# Designing a minibinder for orange carotenoid protein

Target, orange carotenoid protein from Leptolyngbya sp. FACHB-261: MASEKIDSSARAVEAFQQLDVDTQLALLWFIYTQVRGPVHPSSPSVASPEVADGLIEQIRQMPEAQQLEAQREIVGRVDTPISREYGALSANTKLTFWHHLAQEIDQGKLIAFPDNYKLKPEAQNLMAAIQSLDYGLQIQALRDAVVSMGSDPQAVSKLIDPQPSQPL

Starting binder, 77 residues in four helices: MKSIKRLLKAFYFLFKMGKLTDKEEKEYDKLSEKYKKYGKKDPKLYEKYNKKFQKLFKKIRKKFKKEFKDFEKYLKK

Backbone model:
């Protein structure tokens, strides 16, 4: 039998996307709490503000009910302004967005996830499936899940090269 | 538990990928697309791209060496 490792990575992303939105958020939060380590609340923001931090500030300024809904819209790829802004971010900026957002939730700057969220069996099964992948495929699956979030209203942008680093 | 630590290391690695340059991000994306496209079909191309991934991962780990060391100590708790 051939290895399912590459197929399992793609299937892991599909399985993540099939979880209900709140379960996806709870899984991201659970993993963050396991990897956050010692957090320095005063860690310096050294250069110009990250694009990710600007999007987080927009969410922070929302009423509390809308802060969580914005996250649901991003994860669910709903076509809203905040979800489109996320979708326009580079892949690495999307990763930074979730990392910094989780830190701000942890610091009490944004509304926390409801206390009654538990990792459902399907989320635990997904974690076990990802754990069986080779390390490089685990990184690919996790990154692809995050990068696939947000809406992209520019479906016709195929006529325009989306590579921002290309000179005109 | 025992394999969960490897998954947690992979997720921590993603936080460091968020700090990569645009050039490094493009390099990853090109390798990832080829790895997904050719992986099972051609064992030689699979190994070629897998070796390139391992080089990229080593470079990233070296860039954040102290942070990875501190994280591994954290996981032993």
């Amino acid at each position: 039998m051939a290895s399912e490792k590459i197929d399992s990575s793609a299937r892991a992303v599909e399985a993540f996307q099939q979880l209900d939105v709140d379960t996806q958020l709870a899984l991201l939060w659970f993993i963050y709490t396991q990897v956050r380590g010692p957090v320095h609340p005063s860690s310096p923001s050294v250069a110009s503000p990250e694009v990710a931090d600007g999007l987080i500030e927009q969410i922070r300024q929302m009423p509390e009910a809308q802060q969580l809904e914005a996250q649901r819209e991003i994860v669910g790829r709903v076509d809203t302004p905040i979800s489109r802004e996320y979708g326009a971010l580079s892949a690495n900026t999307k990763l930074t967005f979730w990392h910094h957002l989780a830190q701000e939730i942890d610091q009490g700057k944004l509304i926390a996830f409801p206390d009654n969220y538990k990792l459902k069996p399907e989320a635990q099964n997904l974690m076990a499936a990802i754990q069986s992948l080779d390390y490089g495929l685990q990184i690919q699956a996790l990154r692809d899940a995050v990068v696939s979030m947000g809406s992209d209203p520019q479906a016709v942008s195929k006529l325009i090269d989306p590579q921002p680093s290309q000179p005109l | 538990m025992k394999s969960i630590k490897r998954l947690l290391k992979a997720f921590y690695f993603l936080f460091k990928m968020g700090k990569l340059t645009d050039k490094e991000e493009k390099e990853y994306d090109k390798l990832s697309e080829k790895y997904k496209k050719y992986g099972k079909k051609d064992p030689k191309l699979y190994e070629k791209y897998n070796k390139k991934f391992q080089k990229l991962f080593k470079k990233i780990r070296k860039k954040f060496k102290k942070e990875f060391k501190d994280f591994e100590k954290y996981l032993k708790k």

The site is mostly helical. The binder's first helix lies across a hydrophobic patch that includes target Ile31, Val35, Leu95, Ile139 and Leu142. Its second helix faces a polar edge formed by target Asn92, Gln140, Arg143 and Asp144.

All structures and outcomes here are computed predictions, untested by experiment. Each design mutates the incumbent, the best binder so far, and is compared with it.

## The hydrophobic patch and its polar edge

Q: Binder Phe11 packs against target Ile31, Val35 and Leu142. Does F11L outperform the incumbent?

A: No, predicted performance is on par, and the incumbent stays. Leucine reaches the same residues, which suggests that an aliphatic side chain can stand in for the ring.

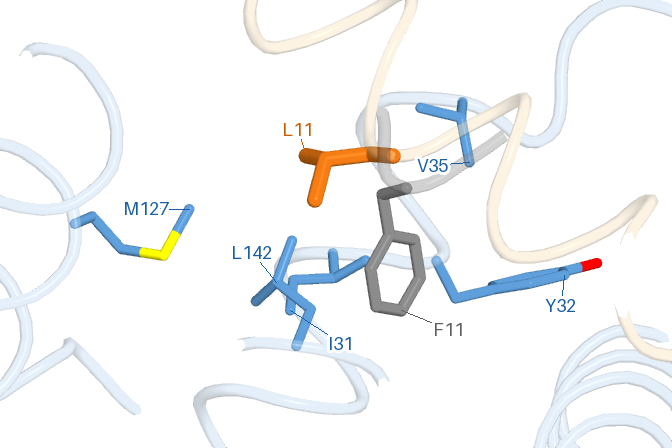
F11L near target Ile31, Val35 and Leu142, with the old side chain gray, the new one orange and target residues blue. The close-ups each come from a single predicted structure, whose polar contacts are dashed; some don't hold up in repeat predictions, and the text doesn't count them.

Q: Binder Asp29 forms a salt bridge with target Arg143. Does D29Y improve, impair or maintain binding?

A: It likely impairs binding severely. Tyrosine finds no lasting contact, and binder Glu25 loses its hydrogen bond to the backbone of target Ala91. The charge pair probably anchors the second helix.

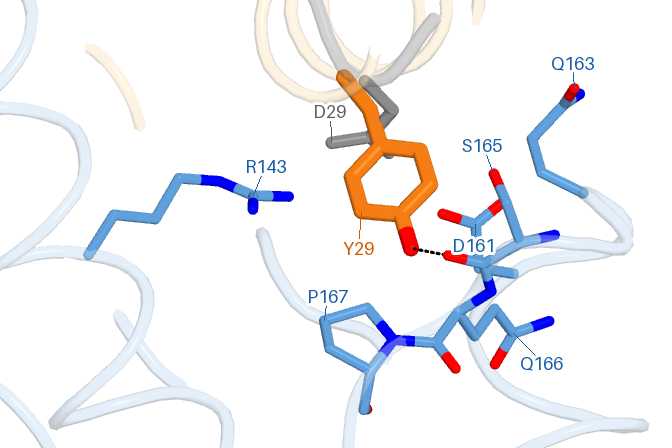
D29Y near target Arg143.

## The target's N-terminal helix and the central patch

Q: Binder Lys9 and Tyr46 graze target Tyr135 and Asp134 respectively, while binder Lys40 and Pro43 make no stable contact. Does K9M/K40Q/P43E/Y46F cost any binding?

A: No, it gains predicted binding and becomes the incumbent. Met9 packs on target Tyr135, Gln40 on target Ser3, and Phe46 on target Ala2 and Ile6; Glu43 brushes target Met1. The wider footprint may help, but no single mutation can take the credit.

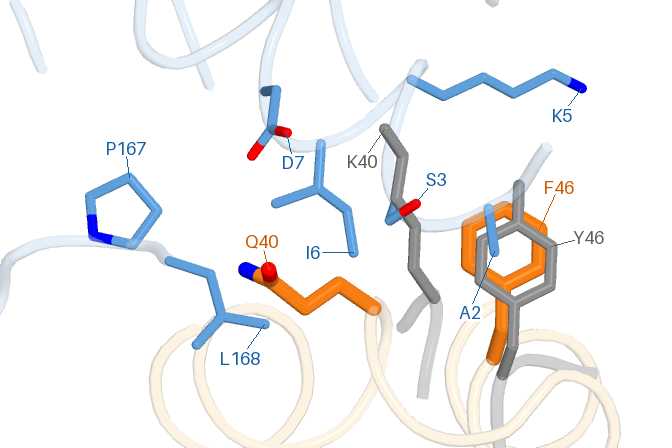
K40Q and Y46F near target Ala2, Ser3 and Ile6.

Q: Binder Ala10 rests on target Tyr135, Leu20 skims target Asn92, Phe46 meets target Ala2 and Ile6, and Phe71 meets target Val35. How does A10L/L20F/F46V/F71I affect affinity?

A: Predicted affinity falls sharply, and the incumbent stands. No reliable bound arrangement emerges, so contacts cannot identify the cause.

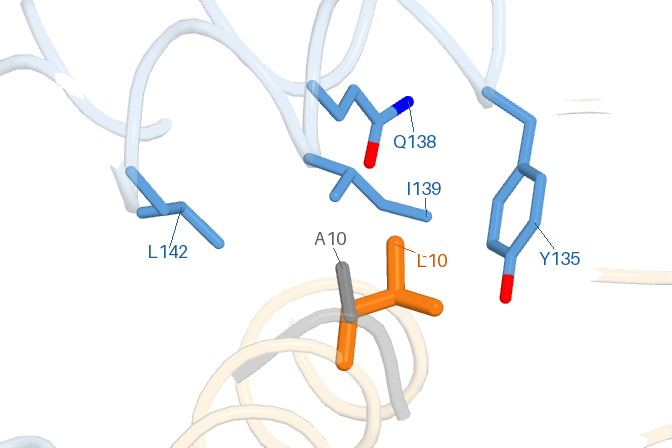
A10L near target Tyr135, Gln138, Ile139 and Leu142.

Q: Would F46Q, replacing the ring against target Ala2 and Ile6, strengthen the binder's grip?

A: No, modelled binding stays roughly where it was, and Phe46 is kept. Glutamine makes no persistent contact, so the phenylalanine's packing apparently contributes little.

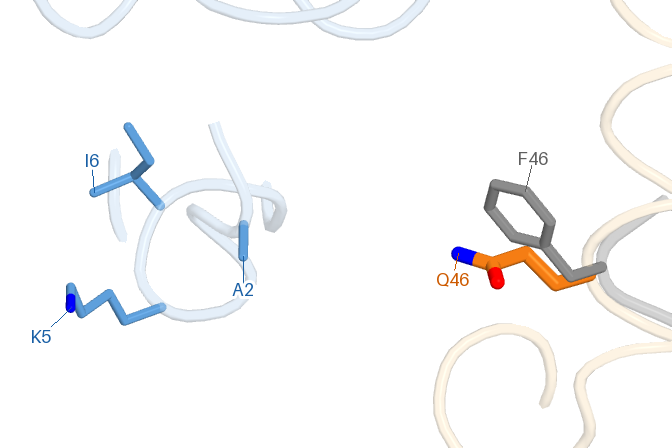
F46Q near target Ala2, Lys5 and Ile6.

Q: Binder Leu7 touches target Ile130 and Gln131, Ala10 target Tyr135, and Leu14 target Leu95, Leu142 and Arg143. Binder Glu25 hydrogen-bonds to target Ser90 and Ala91. Which binds more strongly, L7D/A10E/L14Q/E25R or the incumbent?

A: The incumbent, by a wide predicted margin. The variant has no trustworthy placement. Burying charged and polar groups against a greasy surface is a plausible cause, though the charge reversal at position 25 could also matter.

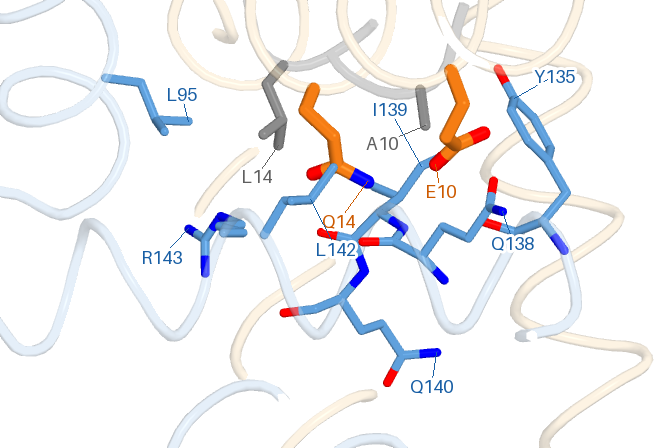
A10E and L14Q, laid onto the earlier design's pose, near target Leu95, Tyr135 and Leu142.

Q: Binder Gln40 contacts target Ser3, and binder Phe57 covers target Gly136 and Ile139. Does Q40K/F57Y beat the incumbent?

A: No, the two are computed to be level, and neither mutation is kept. Lys40 gains a salt bridge to target Asp7, and Tyr57 a hydrogen bond to the backbone of target Gly136. These bonds may only repay the cost of displacing water.

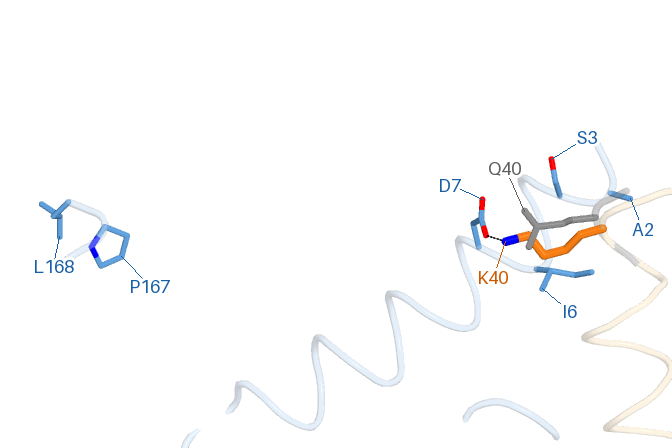
Q40K near target Ser3, Ile6 and Asp7.

## The binder's first helix

Q: Binder Lys2 has no regular partner, Phe11 meets target Ile31 and Leu142, Phe15 meets target Tyr32, Val35 and His99, and Glu25 bonds to target Ser90 and Ala91. Will K2R/F11H/F15Y/E25K improve, impair or maintain binding?

A: It likely impairs binding greatly and is dropped. The complex is too uncertain to interpret. Making both rings more polar may spoil hydrophobic packing, but Glu25 is also reversed again.

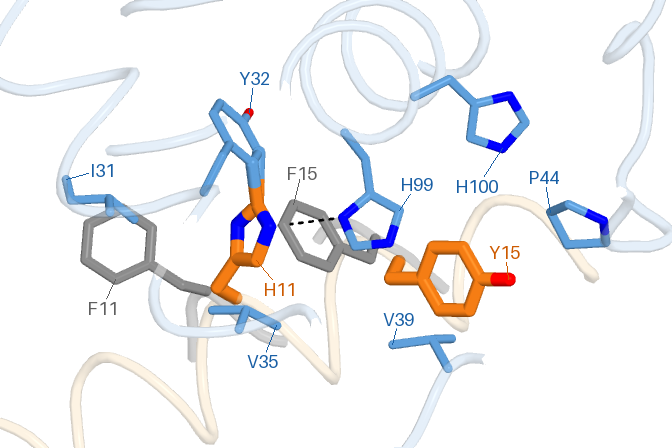
F11H and F15Y near target Ile31, Tyr32, Val35 and His99.

Q: Binder Arg6 bonds to the backbone of target Leu133, Phe11 meets target Ile31 and Leu142, Lys36 pairs with target Asp144, and Phe71 covers target Val35. Is there a price for R6V/F11T/K36G/F71D?

A: Yes, much predicted binding is lost, so the incumbent remains. The hydrogen bond and salt bridge vanish, Thr11 falls short of target Leu142, and Asp71 leaves target Val35. Any of these losses could contribute.

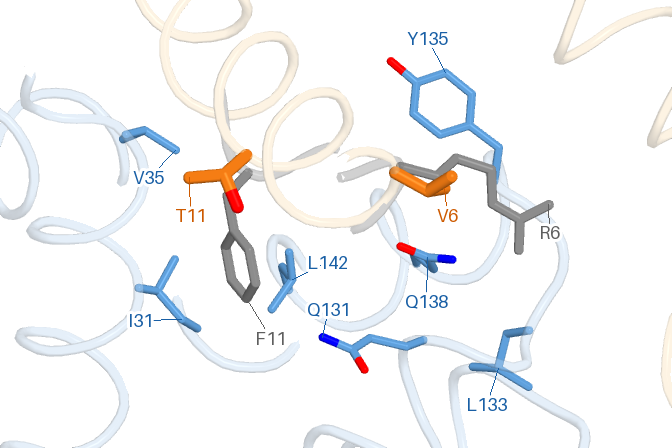
F11T and R6V near target Ile31, Val35, Leu133 and Tyr135.

Q: Binder Phe11 and Leu14 share target Leu142, Glu25 bonds to target Ser90 and Ala91, and Tyr28 leans on target Arg143. What does F11Y/L14M/E25R/Y28F do to affinity?

A: Computed affinity drops steeply, and the design is discarded. Met14 and Phe28 keep their partners and Tyr11 bonds to target His99, but Arg25 loses the glutamate's hydrogen bonds. The binder shifts, and its Phe15 leaves target Tyr32 and Val35, which may outweigh the new bond.

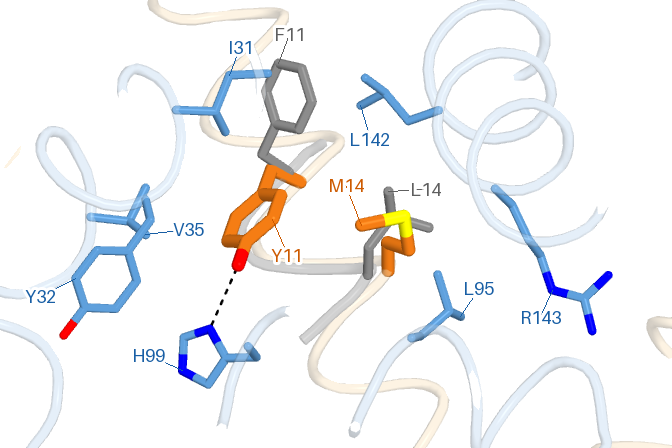
F11Y and L14M near target Ile31, Leu95, His99 and Leu142.

Q: Binder Ala10 sits against target Tyr135. Would A10L alone tighten the grip?

A: No, it greatly weakens the modelled grip, and alanine stays. Leucine additionally reaches target Gln138, Ile139 and Leu142, yet binder Arg6 loses target Tyr135 and binder Met17 loses target Arg143. The extra bulk probably disturbs how the helix seats, which could also explain the earlier design containing A10L.

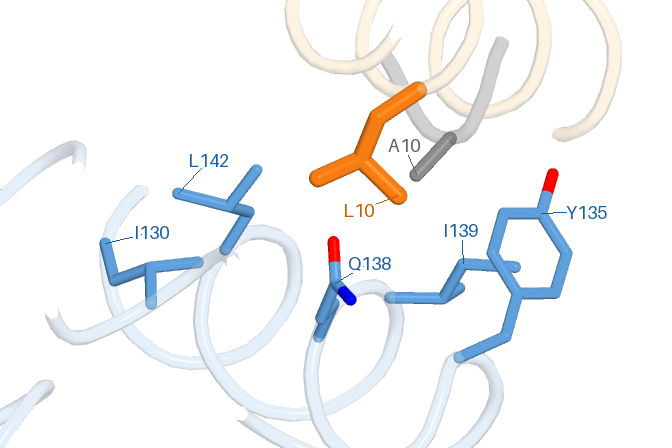
A10L near target Tyr135, Gln138, Ile139 and Leu142.

## Around target Asp134 and Gln140

Q: Binder Phe46 lies on target Ala2 and Ile6. Which binds more strongly, F46Y or the incumbent?

A: The variant is predicted to be stronger and takes over. The restored tyrosine keeps that packing, adds target Lys5 and hydrogen-bonds to target Asp134. Since glutamine matches phenylalanine here, the benefit probably comes from a hydroxyl held in position by the ring.

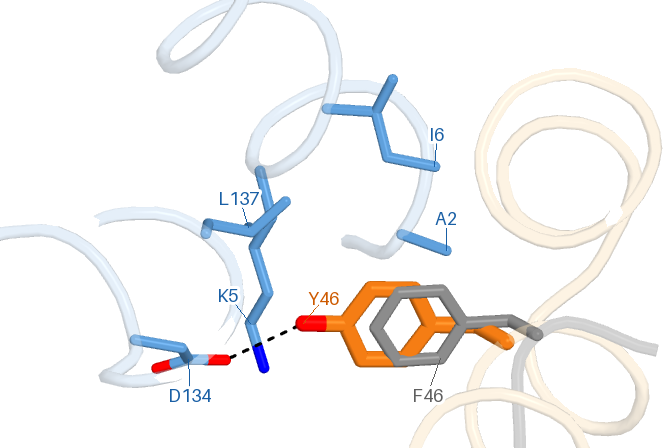
F46Y near target Ala2, Lys5, Ile6 and Asp134.

Q: Binder Phe13 touches target Ile139, Leu14 target Leu95, Leu142 and Arg143, and Tyr28 target Arg143; binder Leu20 skims target Asn92. Does F13Y/L14F/L20I/Y28R outperform the incumbent?

A: No, it underperforms badly in the prediction and is set aside. Tyr13, Phe14 and Ile20 all add packing, but Arg28, while bonding to target Gln140, brings positive charge beside target Arg143. Repulsion there, or crowding at position 14, may be responsible.

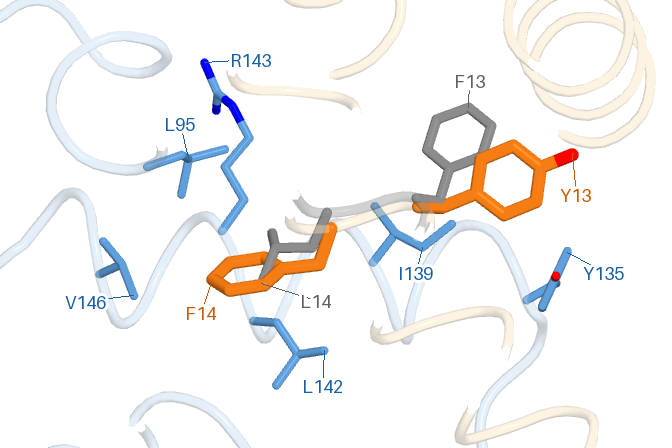
L14F and F13Y near target Leu95, Tyr135, Ile139 and Val146.

Q: Binder Tyr35 packs on target Leu137 and Gln140, while binder Glu67 just brushes target Ser43. Does Y35P/E67D improve, impair or maintain binding?

A: It likely impairs binding heavily, leaving the incumbent in place. Asp67 meets target His40, but Pro35 loses the ring's packing, and binder Ser32 no longer bonds to target Gln140. Proline lacks a backbone NH and may distort the second helix.

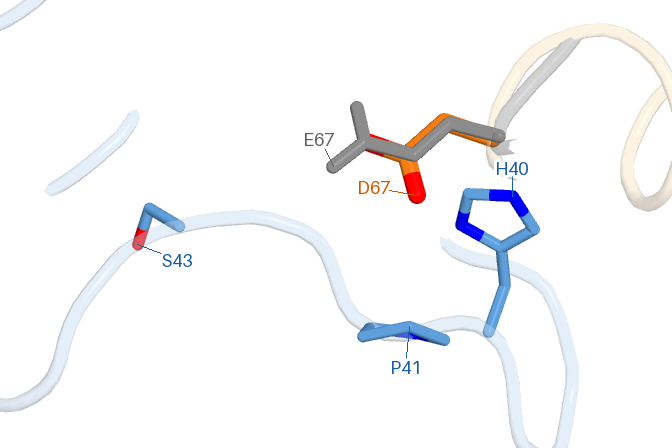
E67D near target His40, Pro41 and Ser43.

Q: Binder Arg6 bonds to the backbone of target Gln131 and Leu133 and packs on target Tyr135; binder Phe53 touches target Gln140. Does R6Q/F53L sacrifice any binding?

A: No, predicted binding rises, and this becomes the incumbent. Gln6 keeps target Leu133 and Tyr135 and adds a hydrogen bond to target Gln138, while Leu53 only grazes target Gly136. Binder Met1 and Lys2 settle against target Gln131. The shorter amide may suit this polar niche, though the two mutations are not separated.

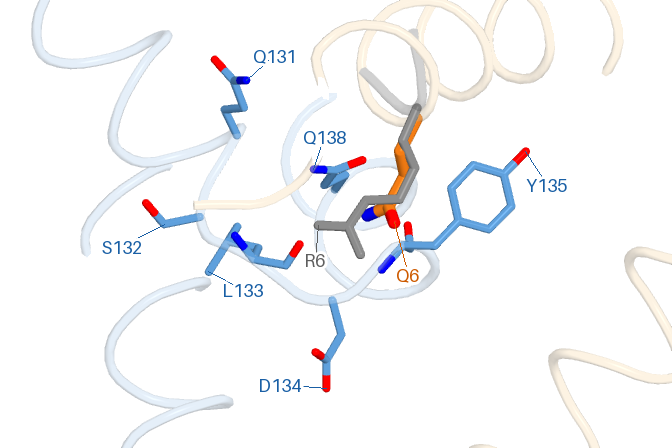
R6Q near target Gln131, Leu133, Tyr135 and Gln138.

Q: Binder Gln6 bonds to target Leu133 and Gln138, Met17 and Tyr28 flank target Arg143, and Lys19 lightly touches target Pro44, Ala47 and Thr96. How does Q6E/M17F/K19M/Y28F change affinity?

A: Expected affinity decreases greatly, and the incumbent holds. Phe17 and Phe28 add packing and Met19 finds no partner, while Glu6 loses both hydrogen bonds. Unlike glutamine, a carboxylate cannot donate hydrogen bonds, which may account for part of the loss.

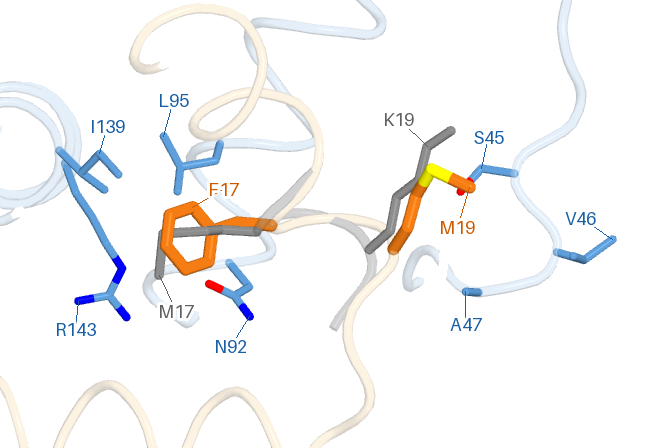
M17F and K19M near target Ala47, Asn92, Leu95 and Arg143.

Q: Binder Leu8 contacts target Gln34, and Gln40 now hydrogen-bonds to target Asp7; binder Glu67 and Asp70 have no fixed partners. Would L8F/Q40E/E67Y/D70Y strengthen the grip?

A: No, the predicted grip is far weaker, and the mutations are dropped. No dependable docking emerges. Glu40 could repel target Asp7, but that is conjecture.

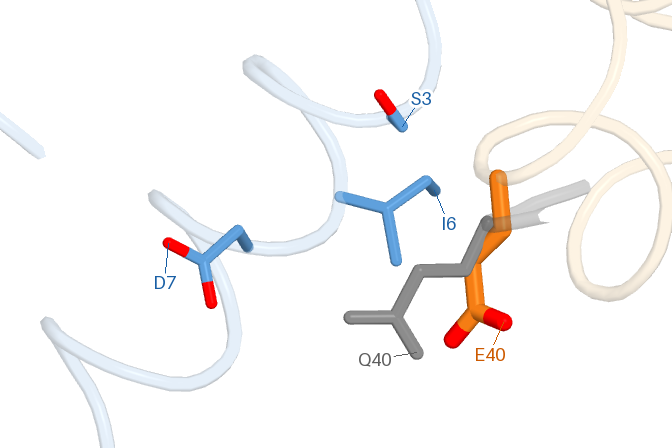
Q40E near target Ser3, Ile6 and Asp7.

## What the target wants

The best design carries R6Q/K9M/K40Q/P43E/F53L, with Tyr46 back as it began. It is predicted to bind far better than the start, through a confidently modelled interface.

Its sequence: MKSIKQLLMAFYFLFKMGKLTDKEEKEYDKLSEKYKKYGQKDEKLYEKYNKKLQKLFKKIRKKFKKEFKDFEKYLKK

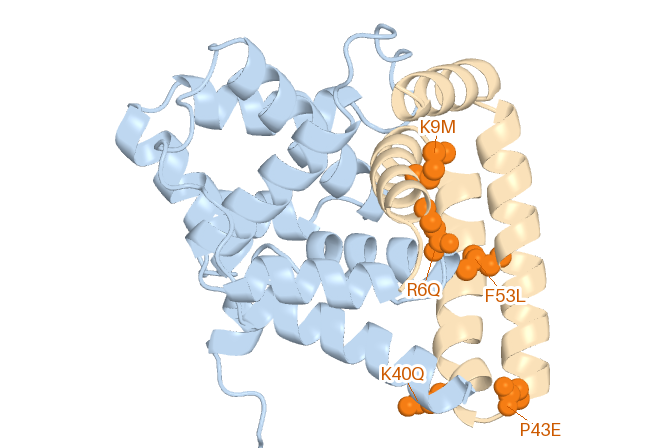
The final complex, target pale blue and binder pale orange, with side chains that differ from the start as orange spheres.

The predictions favor a hydrophobic first helix, with binder Phe11, Leu14 and Phe15 covering target Ile31, Val35, Leu95 and Leu142. Leucine also serves at position 11, but position 10 should stay small.

On the second helix, they favor binder Asp29 paired with target Arg143. The best design also keeps binder Glu25 at target Ala91 and Asn92, Tyr35 on target Leu137, and Lys36 at target Asp144. At the rim, they favor binder Tyr46 bonding to target Asp134 and, less certainly, binder Gln6 bonding to target Leu133 and Gln138.

The clearest things to avoid are bulk at position 10 and loss of the Asp29 salt bridge. Polar groups on the hydrophobic face, positive charge at 25 or 28, acids at 6 or 40, and proline at 35 also fare poorly, though they appear only in combinations. Extra contacts alone do not ensure better predicted binding.